# Substitutions in a minibinder against a flavin reductase like protein

A lone tryptophan lay among the loops of the site studied here, on a flavin reductase like domain-containing protein from Nitrososphaerota. All structures and outcomes reflect a computed picture of the interface, and none was measured at the bench.

Target sequence: MRSRGFAAVSLLTAYHLLHPKPAILVISTDSSGRASGMIASWTTPVSHSPLLVGVSIAPARYTYQLVKSSREFTLNVLDSRYVKQVNFLGTVSGRNRDKLRESGLTIARSKKVKPPHVEEALAVLECAVEKEVEAGDHVFFIARVLEAYAKPEFFDEVYKPEKAKILMHLGGAYYTTVSDELITP

Starting 89-residue minibinder: MSRKEELEKQIAEKQAELKALVKQLKQMEKLSVEEYKQLRFEAYDVFDQIEALVIEYYKVQGESLGMQGVNLGLSPEDQQVFNDSVMLQ

Folding the sequences together gives this model.
């Protein structure tokens, strides 16, 4: 007997059912101002007023320590052509190496926060942490957006799907992007 | 024993440690929440140590790693478990 076409999904990977999600480069700094980062797919807007976003980060990650201590980070939305850089940044630690430099991405000074952004980003959000919420094996950082900017070739009120091929994370080392089609109701 | 040979030995020892931790992570359903969190911390710590040793190994030979991850000595299946459990989310 069929259960209306559903099959059970292992709870070990069931969170992938909430993907695809943008593969966002999170950048923060240490106490000396040295920048590092990681790829975080578990980002979301949280509030309109004040403008808040959330980022879920595992405490074992080096970038967790940077965000927790500095209270600031940038979110960098990247085009799918950077998938190799994204996978590299998501699978190496910045504790013992300057992985941002090694990635070849171009570091640029941010306006309101100490962590830099990358010039290659389609869009950037500059964030200051307001709350930390322990959530099982992760900490959910809730942060106020202090500045937000995007390249007009790719974004005007919304992303332009025929141009902004945002890198989307499916899970593990699997990625995709968006179709060219703007679908309206 | 040369520094290169010392580093090769240390890398192999840490790779073996990581392999053992990944085998435990593969049995996540048998772990308490706290045991799983501890194993993830330990695995990341050993991973950090392997990275430091491999970077030194290239450096003593006048080389750099470039935009490449380090060889952790894991099978493709174990590498995926490590990435999913510890690195990618």
């Amino acid at each position: 007997m069929r259960s209306r076409g559903f099959a059970a999904v292992s709870l070990l990977t069931a969170y992938h059912l909430l993907h695809p999600k943008p593969a966002i480069l999170v950048i923060s700094t240490d106490s000396s101002g040295r920048a590092s980062g990681m790829i975080a797919s578990w980002t979301t807007p949280v509030s309109h007023s004040p403008l808040l976003v959330g980022v879920s980060i595992a405490p074992a990650r080096y970038t967790y320590q940077l965000v927790k201590s500095s209270r600031e980070f940038t979110l960098n939305v990247l085009d799918s052509r950077y998938v190799k850089q994204v996978n590299f940044l998501g699978t190496v630690s910045g504790r013992n190496r300057d992985k941002l430099r090694e990635s070849g991405l171009t570091i640029a000074r941010s306006k309101k926060v100490k962590p830099p952004h990358v010039e290659e980003a389609l869009a950037v959000l500059e964030c200051a942490v307001e709350k930390e919420v322990e959530a099982g094996d992760h900490v959910f950082f809730i942060a106020r957006v202090l500045e937000a900017y995007a390249k007009p070739e790719f974004f005007d009120e919304v992303y332009k799907p025929e141009k902004a091929k945002i890198l989307m994370h499916l899970g593990g080392a699997y990625y995709t992007t968006v179709s060219d089609e703007l679908i309206t109701p | 024993m040369s520094r290169k040979e010392e580093l090769e030995k240390q890398i192999a020892e840490k790779q073996a440690e990581l392999k053992a931790l990944v085998k435990q992570l593969k049995q996540m359903e048998k772990l308490s929440v706290e045991e799983y969190k501890q194993l993830r911390f330990e695995a990341y710590d050993v991973f950090d140590q392997i990275e430091a040793l491999v970077i030194e190994y290239y450096k003593v030979q006048g080389e750099s790693l470039g935009m490449q991850g380090v060889n952790l000595g894991l099978s493709p299946e174990d590498q995926q478990v490590f990435n999913d459990s510890v690195m990618l989310q």

In the starting model, binder helix 2 ran past target Asp137, Ala60 and the loop from Ser93 to Arg97, while the binder's C-terminus reached the tryptophan, Trp42. Each mutant was made from, and compared with, the best design so far, called the parent.

## Met87 to Ser and Gln89 to Asn

Changing binder Met87 to Ser and Gln89 to Asn gave a mutant that ranked worse. In helix 3, Ser87 gave up methionine's packing on target Thr91 and Val92 and hydrogen-bonded to the Gly90 backbone. The terminal Asn89 still reached target Ser41, Trp42 and His138, but without the main-chain pairing with Ser41. Either shortened side chain could have been responsible.

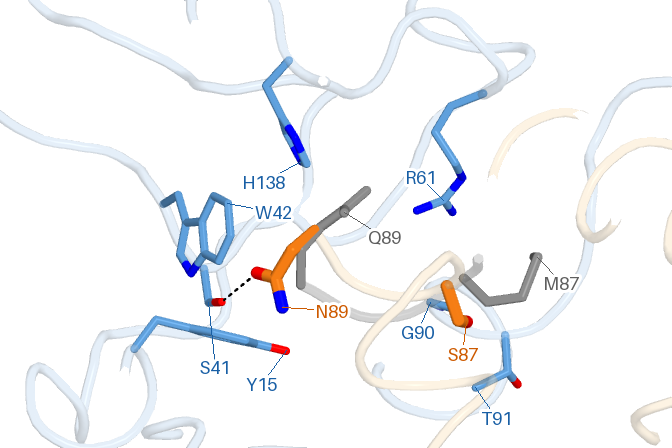
Met87 to Ser and Gln89 to Asn (old side chains gray, new orange), with target residues including Ser41, Trp42, Gly90 and His138 in blue. The close-ups each come from a single predicted structure, whose polar contacts are dashed; the discussion ignores those that don't recur across predictions.

## Gln68 to Arg

The binder loop substitution Gln68 to Arg left the ranking essentially unchanged and was not kept. Both residues hydrogen-bonded to target Arg97 through their backbone, which probably made the side chain matter little.

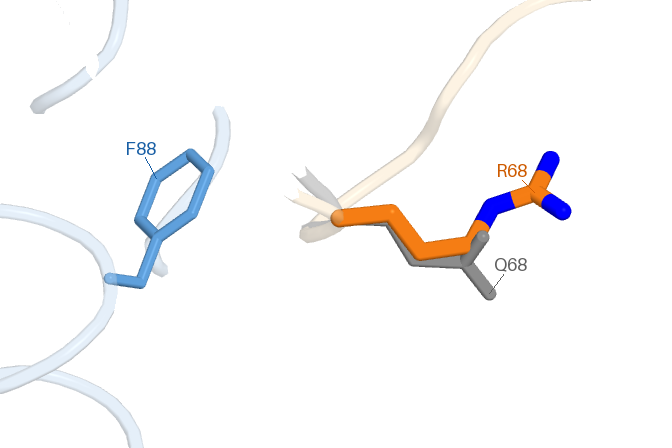
Gln68 to Arg, with target Phe88.

## Asp48 to Arg and Met87 to Trp

Together, binder Asp48 to Arg and Met87 to Trp ranked far worse. Asp48, in helix 2, had formed a salt bridge with target Arg95 and hydrogen bonds with Ser93 and Asn96. The mutant could not be placed reliably, so its contacts were unknown. Repulsion from Arg95 was plausible, as was crowding by the large indole near target Thr91 and Val92.

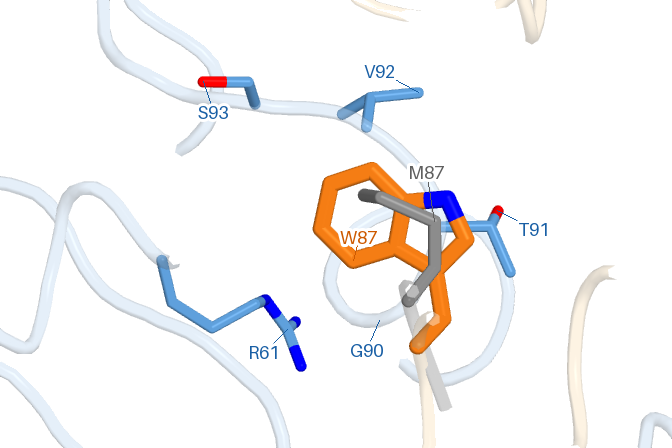
Met87 to Trp, with target Arg61 and Gly90 through Ser93.

## Phe47 to Ala and Ala52 to His

The helix 2 mutant carrying Phe47 to Ala and Ala52 to His ranked far worse than the parent. Removing the ring ended its packing against target Val92 and Ser93, and His52 only grazed target Asn96, on which alanine had rested. Lost nonpolar contact and a poorly accommodated histidine may both have contributed.

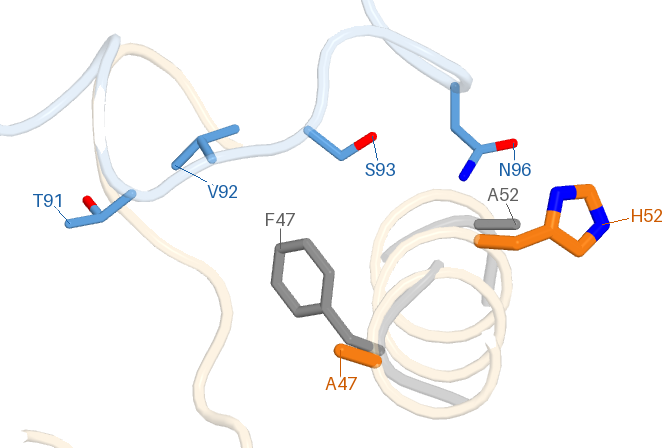
Phe47 to Ala and Ala52 to His, with target Thr91, Val92, Ser93 and Asn96.

## Glu51 to Ser and Leu65 to Trp

With binder Glu51 to Ser and Leu65 to Trp, the design ranked worse. Glu51, in helix 2, had lain against target Val92 and Ser93 and hydrogen-bonded to the latter's backbone, whereas serine made no lasting contact. Trp65 settled on target Arg97, but its loop neighbor Gly66 lost a hydrogen bond to that residue. The new packing apparently did not offset these losses.

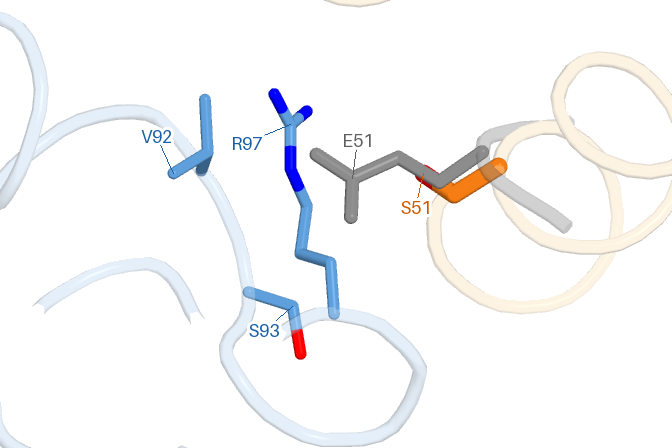
Glu51 to Ser, with target Val92, Ser93 and Arg97.

## Gly69 to Pro

Gly69 to Pro, in the binder loop, ranked about level with the parent and was set aside. Like glycine, proline only brushed target Phe88, Val92 and Arg97, adding a faint touch on Thr91. The loop seemed to tolerate a stiffer residue without benefiting.

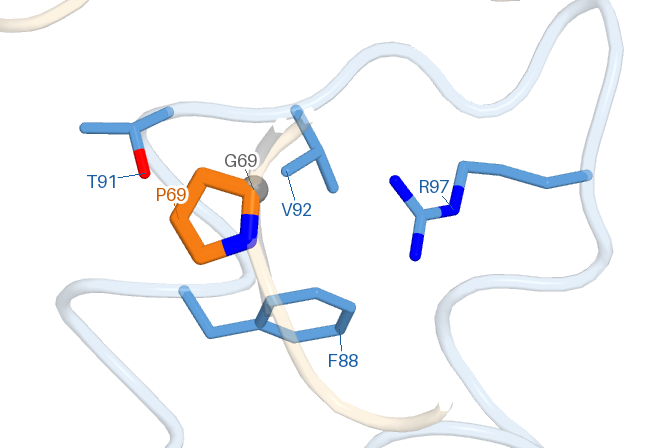
Gly69 to Pro, with target Phe88, Thr91, Val92 and Arg97.

## Tyr44 to Lys and Ser85 to His

Combining binder Tyr44 to Lys with Ser85 to His made little difference to the ranking, so the starting design remained the parent. Lys44, in helix 2, kept contact with target Ala60, Arg61 and Ser93 but brought a positive charge near Arg95. His85, in helix 3, gained packing on target Leu12. These effects may have cancelled, or both may have been small.

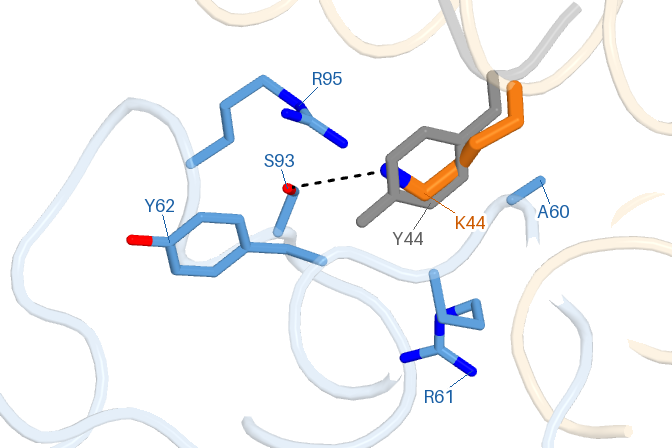
Tyr44 to Lys, with target Ala60, Arg61, Tyr62, Ser93 and Arg95.

## Phe47 to Tyr and Gln68 to Asn

The mutant with binder Phe47 to Tyr and Gln68 to Asn ranked better and became the parent. Tyr47 stayed against target Ser93 but no longer packed on Val92, and Asn68 preserved the backbone hydrogen bond to target Arg97. Nearby, binder Glu51 gained contact with target Asn96 and Arg97. Helix 2 may have fitted this loop more closely, although neither substitution could be credited alone.

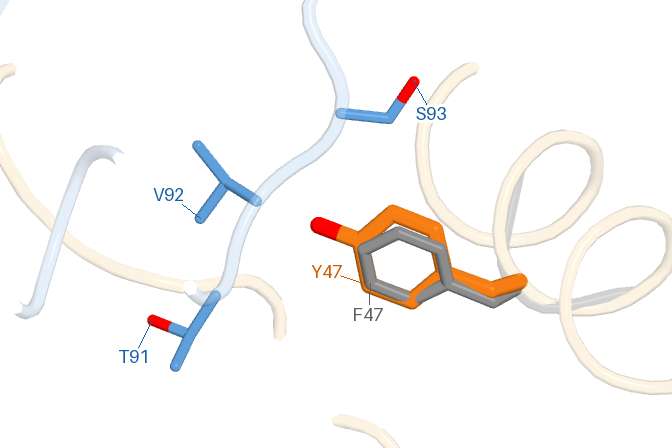
Phe47 to Tyr, with target Thr91, Val92 and Ser93.

## Arg40 to Gln

Arg40 to Gln, in binder helix 2, ranked better and was carried forward. A salt bridge with target Asp137 became a hydrogen bond, while binder Val33, Tyr36 and Tyr44 gained packing on target Gly136, Asp137 and Tyr62, respectively. The shorter amide perhaps let the helix sit closer, which could outweigh the loss of a charge pair.

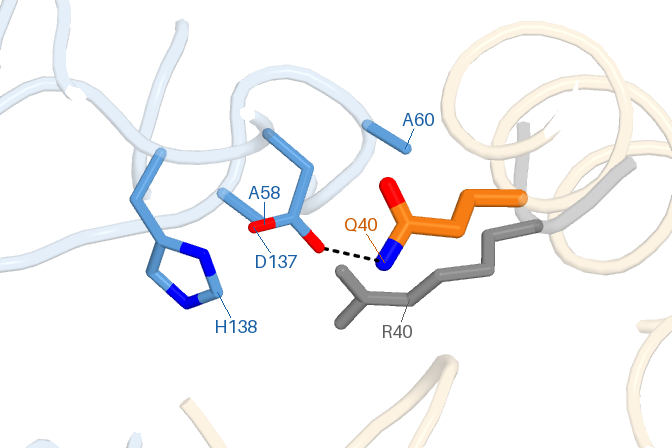
Arg40 to Gln, with target Ala58, Ala60, Asp137 and His138.

## Glu51 to Ser

On its own, binder Glu51 to Ser ranked far worse. In this parent the glutamate lay along target Arg97 and formed a salt bridge with it, whereas serine scarcely reached Asn96 or Arg97. As with the earlier double mutant, the result suggested a need for glutamate's length, and here probably its charge too.

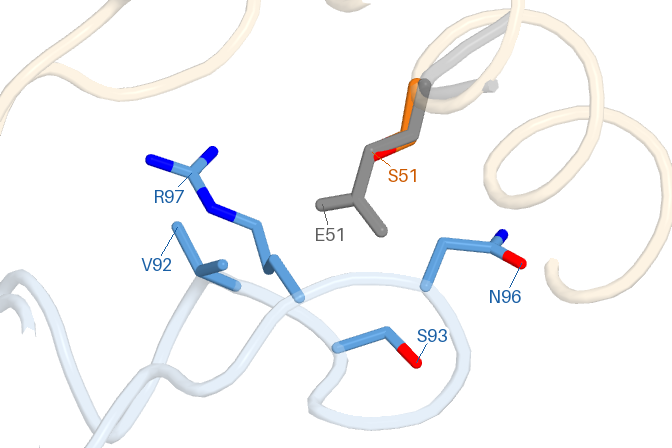
Glu51 to Ser, with target Val92, Ser93, Asn96 and Arg97.

## Asn83 to Asp

The design ranked worse after Asn83 to Asp in binder helix 3. Packing on target Thr91 dwindled to a light touch, and binder Gln80 lost contact with target Gly172, although Leu88 and Gln89 in the binder's tail gained contacts. Since the two side chains are similar in size, the added charge was the likelier cause.

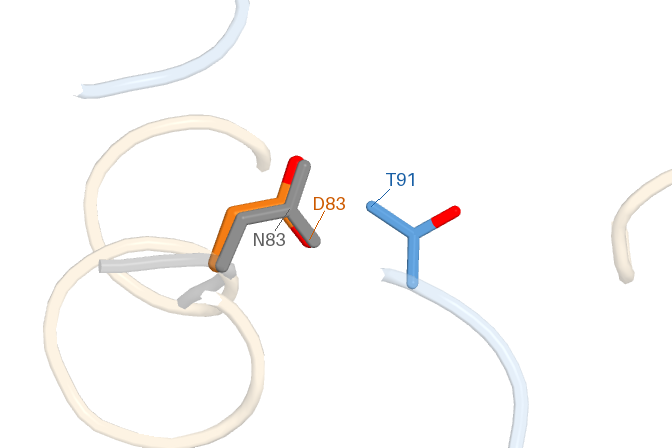
Asn83 to Asp, with target Thr91.

## Tyr44 to Met

Binder Tyr44 to Met ranked better, making this mutant the parent. Tyrosine had touched target Ala60, Arg61, Tyr62 and Ser93, hydrogen-bonding to the last two. Methionine rested only on Ala60, while binder Met87 gained packing on Arg61. The contacts did not readily explain the improvement, though a flexible chain may have fitted more easily than the ring.

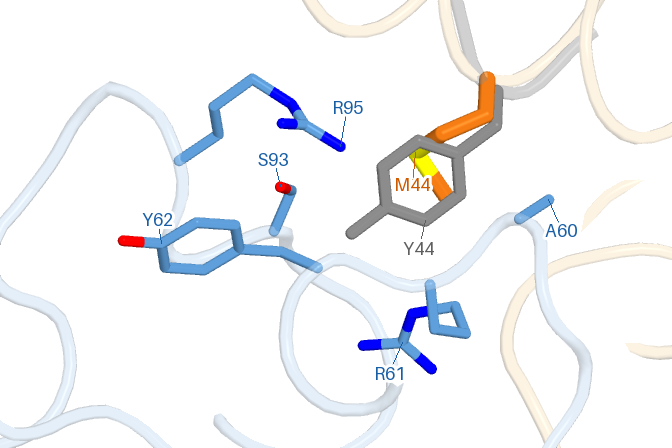
Tyr44 to Met, with target Ala60, Arg61, Tyr62, Ser93 and Arg95.

## Gly66 to Leu

In the binder loop, Gly66 to Leu ranked worse. The backbone hydrogen bond to target Arg97 survived, but binder Met44 left target Ala60, and binder Asp48 lost its bond to Ser93 and its packing on Arg95. Glycine may have allowed a loop shape that kept helix 2 seated.

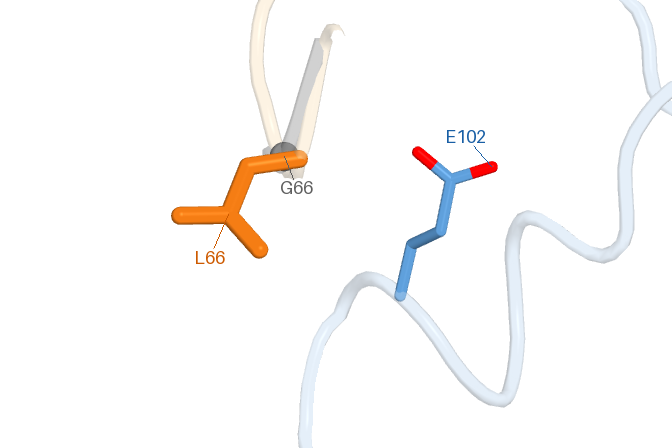
Gly66 to Leu, with target Glu102.

## Met87 to Lys

Binder Met87 to Lys produced a mutant that ranked worse. Lysine retained the packing on target Thr91 and Val92 and the backbone hydrogen bond to Arg61. However, it placed a positive charge beside that arginine, where methionine had packed, so repulsion was a likely cost.

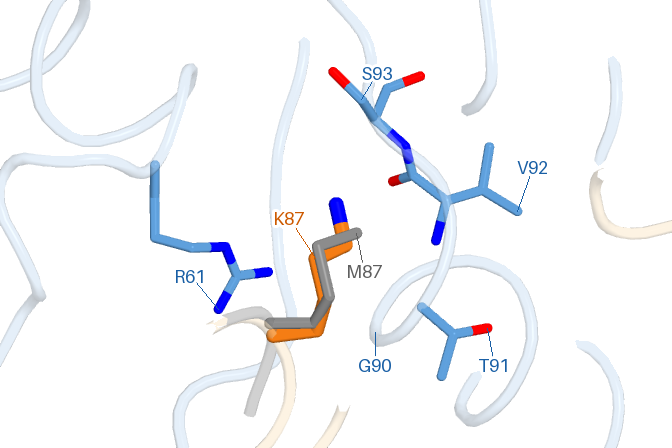
Met87 to Lys, with target Arg61 and Gly90 through Ser93.

## Met67 to Leu and Gln89 to Leu

Pairing binder Met67 to Leu with Gln89 to Leu gave a far worse ranking. In the loop, Leu67 still met target Lys84, Phe88 and Ser103 but missed Gln85 and Glu102. Leu89 touched only target His138, losing glutamine's packing on Met38, Trp42 and Ile57 and its hydrogen bonds to Ser41, Ala58 and His138. Leucine lacks both methionine's reach and glutamine's amide, and either deficit could have mattered.

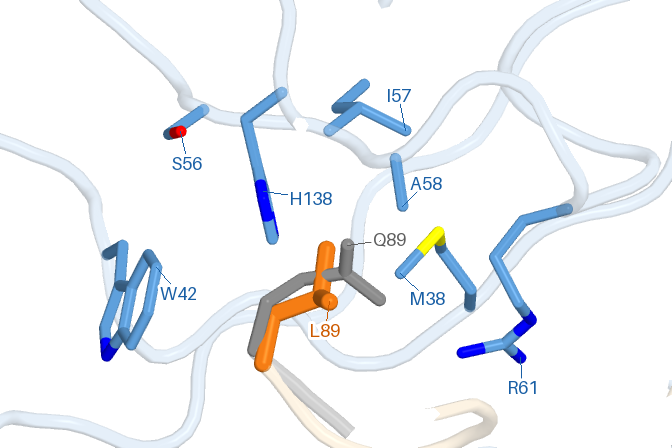
Gln89 to Leu, with target residues including Met38, Trp42, Ile57, Ala58 and His138.

## The resulting design

The best design carried Arg40 to Gln, Tyr44 to Met, Phe47 to Tyr and Gln68 to Asn. It ranked far better than the start, and its interface was predicted with confidence.

Final sequence: MSRKEELEKQIAEKQAELKALVKQLKQMEKLSVEEYKQLQFEAMDVYDQIEALVIEYYKVQGESLGMNGVNLGLSPEDQQVFNDSVMLQ

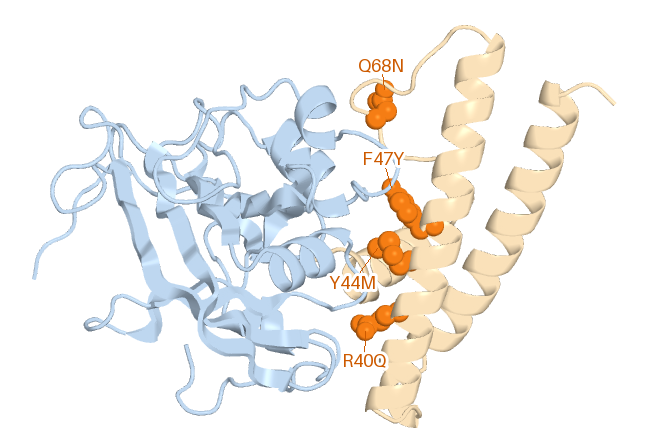
The final complex, with the target pale blue, the binder pale orange and side chains that differ from the start as orange spheres.

## What the predictions favored

Along binder helix 2, the predictions favored acidic residues at 48 and 51, facing target Arg95 and Arg97, with the most direct evidence for Glu51. They preferred neutral glutamine at 40 beside target Asp137 and methionine at 44 over target Ala60. An aromatic ring at 47 and a small residue at 52 also appeared suitable, though both were changed only in pairs.

Elsewhere in the binder, they favored glycine at 66, an uncharged amide at 83 and methionine at 87 against target Arg61, Thr91 and Val92. Met67 near target Phe88 and Gln89 beside target Trp42 made broad contacts, although neither was tested singly. Position 68 bonded through its backbone and tolerated different polar side chains.

The predictions argued against shortening side chains that reached target residues 91 to 97, placing positive charge at binder position 87 or probably 48, and adding negative charge at 83. Lost contacts were not always costly, since the preferred residues at 40 and 44 gave up a salt bridge and hydrogen bonds, respectively.